# Recognition of a Desulfoluna methyltransferase by a helical minibinder

The target is an S-adenosyl-L-methionine-dependent methyltransferase from Desulfoluna, or possibly one domain of it. Its site is a mostly helical surface, with aliphatic and aromatic side chains bordered by polar and charged ones.

Target sequence: MHEQNQTTIDVCTSLFWHLSDKGLGPSEVNRLVKDVFCILQDGGTFTVGFINHQLNSMGWTGHIIDEDAIELVLTILKNEFDYSISTHTVH

Starting binder, 89 residues: DEERRRRIAAVARILTGILDAAFDALQAAEESGASDEEFESAASRFLRLIDRIRSILDEYDDDDDDVRSAKSYLDSAERYVRRRRRRRQ

The two are predicted to dock like this:
């Protein structure tokens, strides 16, 4: 019955703790997820470098998000919310 | 029990971040003069996102501050979008 919800909960939990382990507090995690989604929601092909460059222009410093975290974000968007993201591969 | 509460807070933080971005995009489209067809498409996607997030959060107790805040935000955002849709009809 709630198997879909549990999958989303597991992925969200994994993403949150991954980012927290990198030193982000809860408010920073919330803001980073918002900013990454803003970059991704129009579709296209993305690299980790491109995403971090876009994040830097939005006020983030350094290499904020890695490939593993981006894959978790993409999983949430594509599989759980029926969000159509065109083709892209995070290298 | 404590682990469950941490997971709830984590979920609320991630999902509200996603919703926040979608809401900003909808507001930006409206401000830039999106057509009625463009607005309706974006609003429908936004409302589906709200329904999905609410379904997930409804599996949890409302005792958590992050869950309560997220549900309140969902309700406010939904009312805003439904009001804007009615004005375009």
């Amino acid at each position: 019955m709630h198997e879909q919800n549990q999958t989303t909960i597991d992925v969200c939990t994994s993403l949150f703790w991954h980012l927290s382990d990198k030193g982000l507090g809860p408010s920073e995690v919330n803001r980073l997820v918002k900013d990454v989604f803003c970059i991704l929601q129009d579709g296209g092909t993305f690299t980790v470098g491109f995403i971090n460059h876009q994040l830097n222009s939005m006020g983030w410093t350094g290499h904020i998000i890695d490939e593993d975290a981006i894959e978790l974000v993409l999983t949430i968007l594509k599989n759980e919310f029926d969000y159509s993201i065109s083709t892209h591969t995070v290298h | 029990d404590e682990e469950r509460r941490r997971r709830i807070a984590a979920v609320a933080r991630i999902l509200t971040g996603i919703l926040d971005a979608a809401f900003d995009a909808l507001q930006a489209a409206e401000e830039s003069g999106a057509s009625d067809e463009e607005f309706e498409s974006a609003a429908s996607r936004f409302l589906r996102l709200i329904d999905r997030i609410r379904s997930i959060l409804d599996e949890y107790d409302d005792d958590d501050d992050d869950v309560r805040s997220a549900k309140s935000y969902l309700d406010s955002a939904e009312r805003y979008v439904r009001r804007r849709r009615r004005r375009r009809q």

The binder's first helix lies across the target from W17 to F37, while its second meets target N5, I9 and F81. All structures and binding effects described here are computed predictions, not measurements. Each variant is made from the running best, initially the starting binder, and compared with it.

## 1. D24->W

With D24->W, predicted binding is reduced. In the binder's first helix, the aspartate forms a salt bridge with target K34, whereas tryptophan only grazes target C38. The bulky indole probably suits this polar spot poorly, finding little surface to cover. The change is dropped.

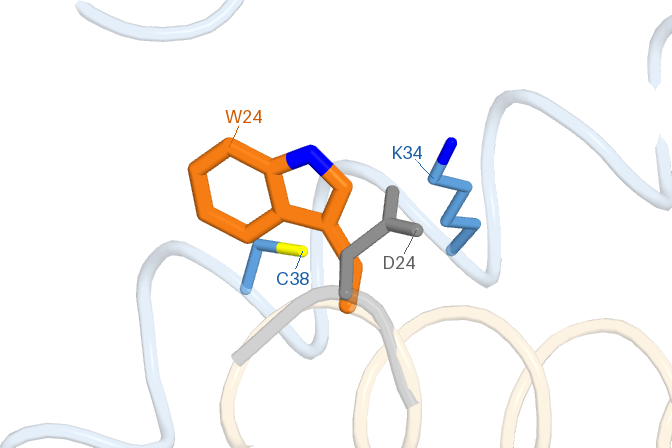
Binder D24->W near target K34 and C38, with the old side chain gray, the new one orange and target residues blue. Each close-up shows one of several predicted models, with close polar atoms joined by dashes; the text counts only contacts that most of the models share.

## 2. R52->V

The R52->V variant underperforms by a wide margin in silico. From the second helix, arginine hydrogen-bonds to target N5, T8 and the Q4 backbone, pairs with target E80 and rests on target F81. Valine, short and uncharged, retains only a faint touch on target E80. Losing this network plausibly explains the drop, and R52 stays.

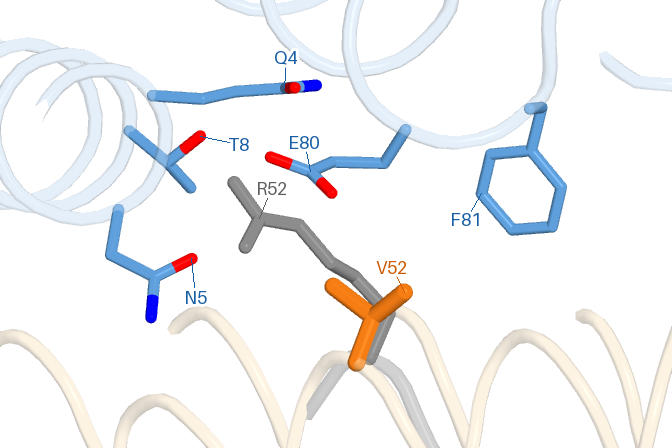
Binder R52->V with target Q4, N5, T8, E80 and F81.

## 3. R13->Y

R13->Y improves predicted binding. Like arginine, this first-helix tyrosine lies against target F16 and P26 and has a backbone-mediated hydrogen bond to target N30, but it also packs against that asparagine. The closer fit may outweigh the hydrogen bonds that binder R52 and S55 lose to target T8 and N5, respectively. This variant becomes the running best.

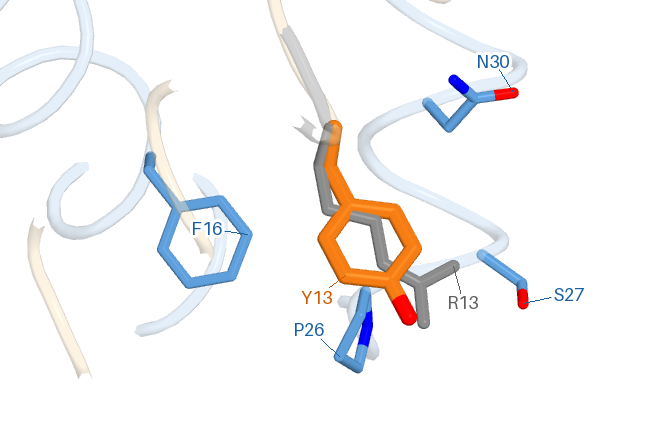
Binder R13->Y with target F16, P26, S27 and N30.

## 4. G17->A

G17->A makes the design less likely to bind, by the model. The first-helix glycine skims target N30, V33 and K34, and alanine presses against all three. However, binder L15 loses target F81 and binder I18 loses target V33, suggesting that even a methyl group props the helix away from its seat. Glycine is retained.

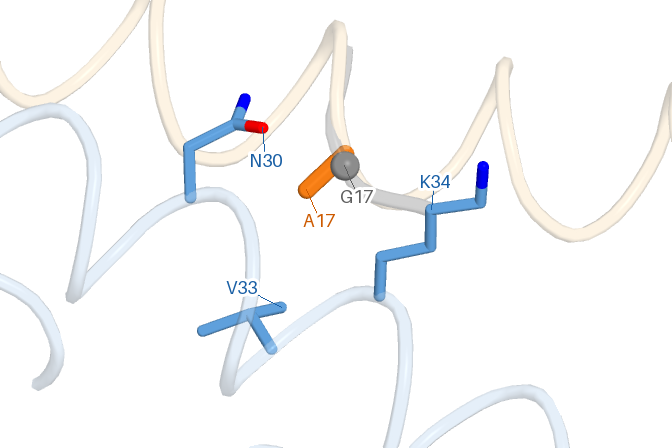
Binder G17->A facing target N30, V33 and K34.

## 5. T16->Q

Predicted binding is reduced by T16->Q. Threonine in the first helix hydrogen-bonds to target N30, which the longer glutamine hardly meets, and binder Y13 stops packing there too. A short hydroxyl-bearing side chain seems better matched to the distance, despite new hydrogen bonds from the second helix. T16 stays.

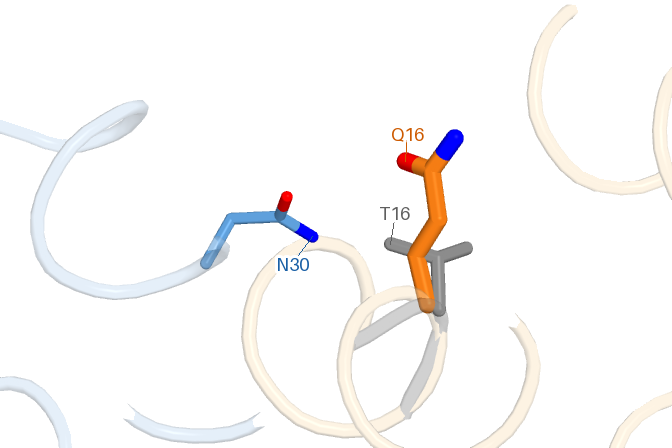
Binder T16->Q beside target N30.

## 6. D20->G

D20->G leaves predicted binding essentially unchanged. The first-helix aspartate leans on target K34 without a salt bridge, and glycine gives up most of that contact while binder R52 regains its hydrogen bond to target T8. The aspartate apparently contributes little, but the change is not carried forward.

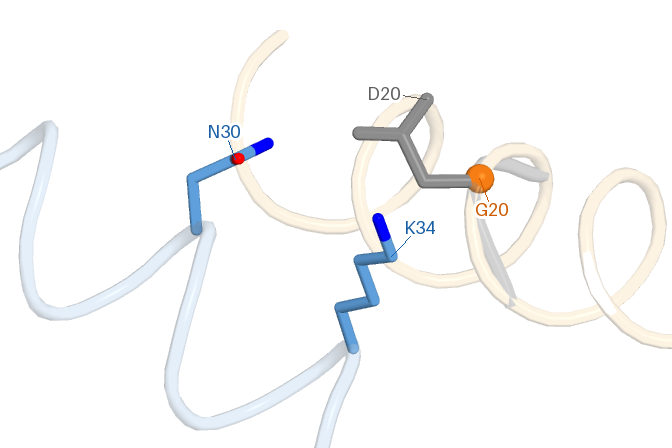
Binder D20->G near target N30 and K34.

## 7. A9->I + Y60->F

The A9->I + Y60->F variant outperforms the running best in silico. In the first helix, alanine scarcely reaches target F16, while isoleucine covers both target F16 and W17, a natural match of aliphatic and aromatic surfaces. In the loop after the second helix, phenylalanine keeps tyrosine's contact with target I9 while shedding the hydroxyl. Either change could account for the gain, and both enter the new running best.

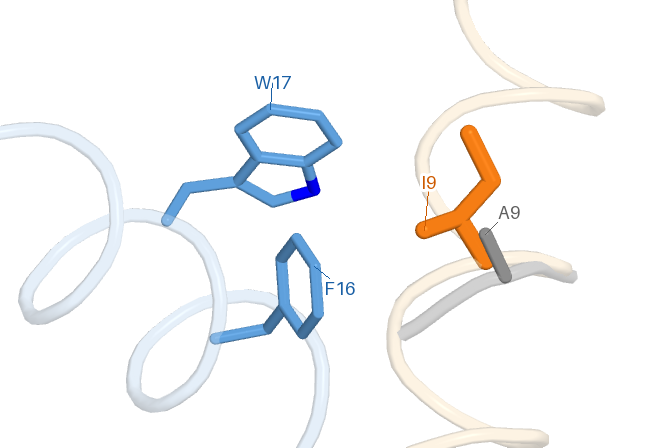
Binder A9->I against target F16 and W17.

## 8. Y13->T

With Y13->T, the design is about as likely to bind, by the model. Threonine keeps the packing on target F16 and N30 and the backbone-mediated hydrogen bond, while exchanging target P26 for V29. A ring thus seems unnecessary, and what both residues offer over the original arginine may be their fit against target N30. Tyrosine remains.

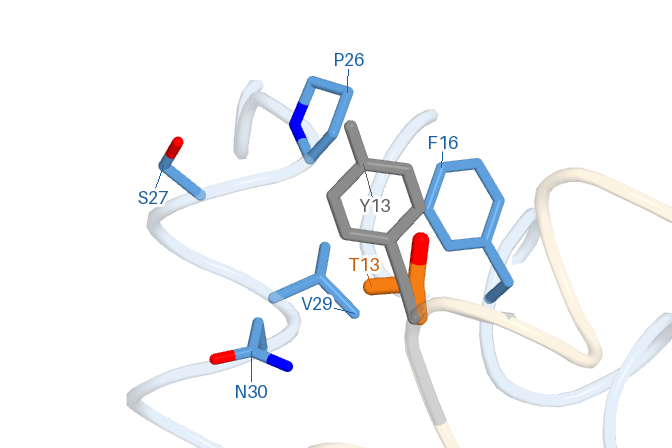
Binder Y13->T with target F16, P26, S27, V29 and N30.

## 9. A10->V + D20->Y

A10->V + D20->Y sharply reduces predicted binding. Valine adds target W17 to alanine's contacts with target T13 and F16, and tyrosine lies on target K34 as aspartate did. Yet binder R6 loses target W17, and binder I18 loses target I76. Extra bulk at either position may displace the first helix, and the pair is discarded.

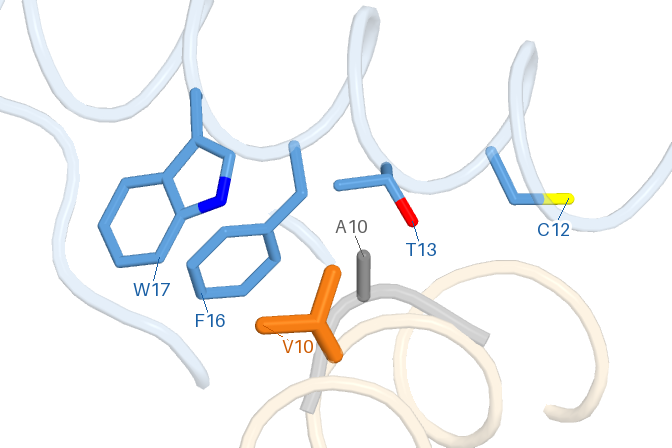
Binder A10->V with target C12, T13, F16 and W17.

## 10. A10->F + E59->N

The design is far less likely to bind with A10->F + E59->N, by the model. Phenylalanine keeps target F16 but loses target T13, while binder I9 comes off target F16 and binder R6 off target W17. In the second helix, the shorter asparagine gives up glutamate's hydrogen bond to target N5 and its packing on target I9. Crowding at binder position 10 would fit the previous variant too, but neither isolates it. Both changes are dropped.

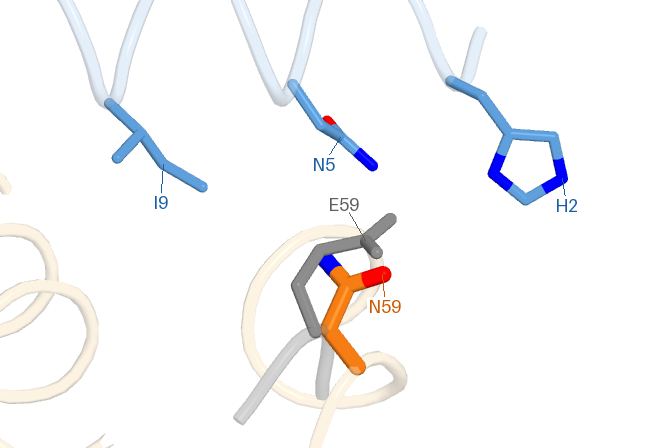
Binder E59->N near target H2, N5 and I9.

## 11. L49->K

Predicted binding holds about level with L49->K. Lysine rests on target F81 from the second helix as leucine does, presumably using its hydrocarbon stem. Elsewhere, binder D20 gains a salt bridge with target K34 and binder S55 loses its hydrogen bonds to target N5. Leucine is kept.

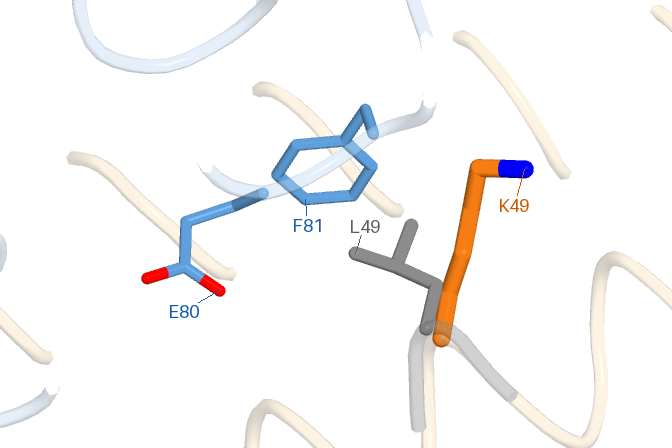
Binder L49->K beside target E80 and F81.

## 12. T16->I + I56->E

T16->I + I56->E underperforms heavily in silico. Isoleucine at binder position 16 cannot supply threonine's hydrogen bond to target N30. In the second helix, I56 nestles among target N5, T8 and I9, whereas glutamate only brushes the last of these. Both the missing hydroxyl and a charge replacing nonpolar packing could be costly, in unknown proportions. Neither change is adopted.

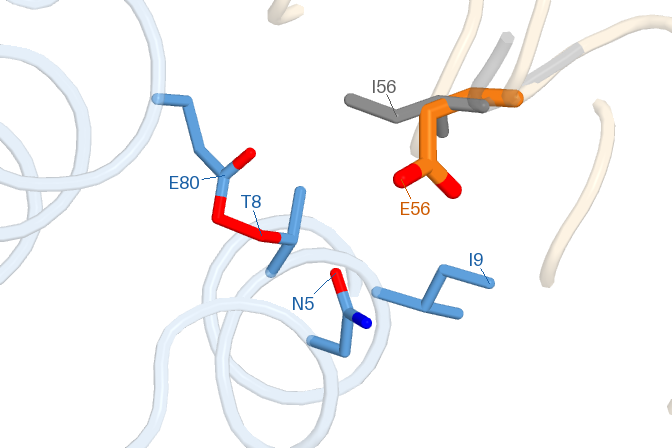
Binder I56->E with target N5, T8, I9 and E80.

## 13. R6->T

R6->T performs on a par with the running best in silico. Early in the first helix, arginine packs on target W17 and makes a backbone-mediated hydrogen bond with it. Threonine loses that bond but touches both target F16 and W17, as binder I9 trades target W17 for P26. The contacts appear to rearrange at little cost, and R6 stays.

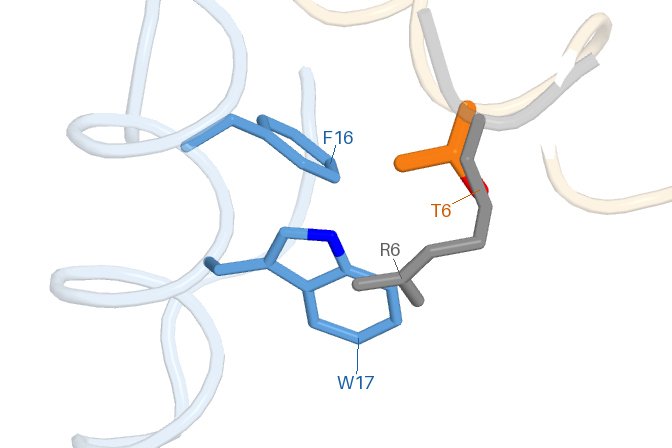
Binder R6->T against target F16 and W17.

## 14. R6->Q + D24->N

For R6->Q + D24->N, predicted binding is roughly unchanged. Glutamine has no lasting contact in place of arginine's hold on target W17, and asparagine forfeits the salt bridge to target K34. Neither interaction looks essential, which suggests that the earlier tryptophan at binder position 24 suffered more from bulk than from lost charge. The running best stands.

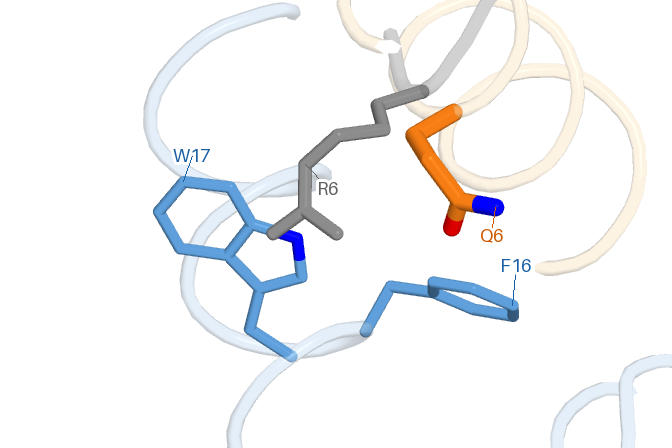
Binder R6->Q near target F16 and W17.

## 15. S55->P

By the model, S55->P leaves the design about as likely to bind. Proline loses serine's hydrogen bonds to target N5, while binder L15, R52 and I53 replace binder I18 on target F81. Proline usually strains a helix, and the contacts do not clearly explain why the second helix tolerates it. Serine is retained.

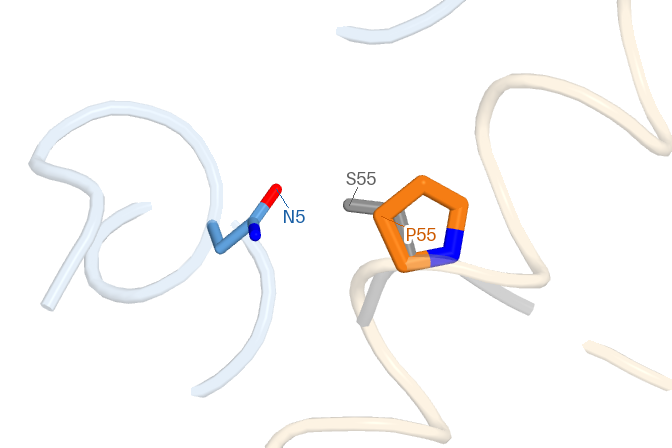
Binder S55->P beside target N5.

## 16. R7->M

R7->M has no clear effect on predicted binding. Methionine preserves this first-helix position's packing on target I9, but loses arginine's contact with target T13 and its salt bridge with target D10. The ion pair seems to add little, perhaps because water competes for it. The change is not kept.

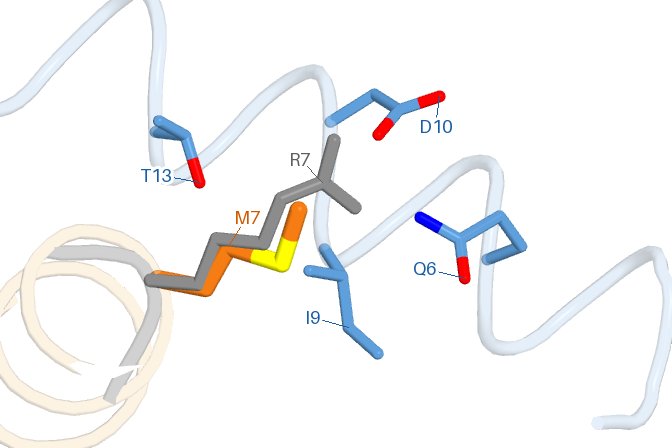
Binder R7->M with target Q6, I9, D10 and T13.

## The resulting design

The best design overall is variant 7, carrying A9->I + R13->Y + Y60->F. Its predicted binding is greatly improved over the start, and its interface is modelled with confidence.

Final binder: DEERRRRIIAVAYILTGILDAAFDALQAAEESGASDEEFESAASRFLRLIDRIRSILDEFDDDDDDVRSAKSYLDSAERYVRRRRRRRQ

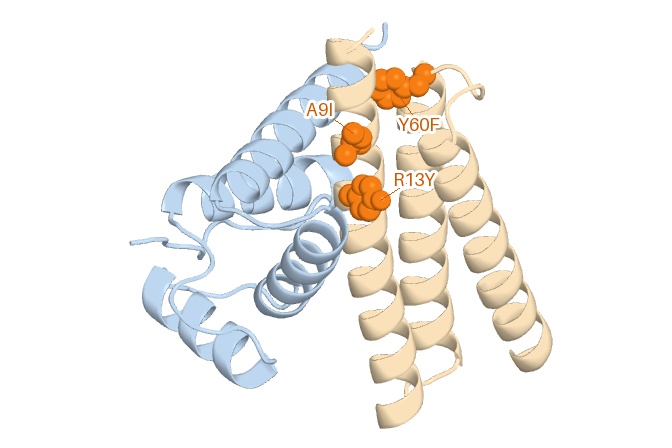
The final complex, with the target pale blue, the binder pale orange and the side chains that differ from the start as orange spheres.

## What the target asks of a binder

The predictions favor a closely seated first helix. Binder I14 and I18 form its nonpolar core against target C12, L15, F16, V33, F37 and F81, though neither was varied. Glycine is preferred at binder position 17, threonine at 16, and tyrosine or threonine at 13, all facing target N30. Isoleucine at binder position 9, over target F16 and W17, is favored together with phenylalanine at 60.

On the second helix, the predictions favor arginine over valine at 52, although R52 makes no steady contact in the final model. Binder I56, E59 and A10 are also worth keeping, on the weaker evidence of paired changes.

Binder positions 6, 7, 49 and 55 tolerate the substitutions tried, and the salt bridges to target D10 and K34 each appear dispensable. The predictions argue against added bulk at binder positions 17 and 24, and possibly 10 and 20, and against giving up the hydroxyl at 16.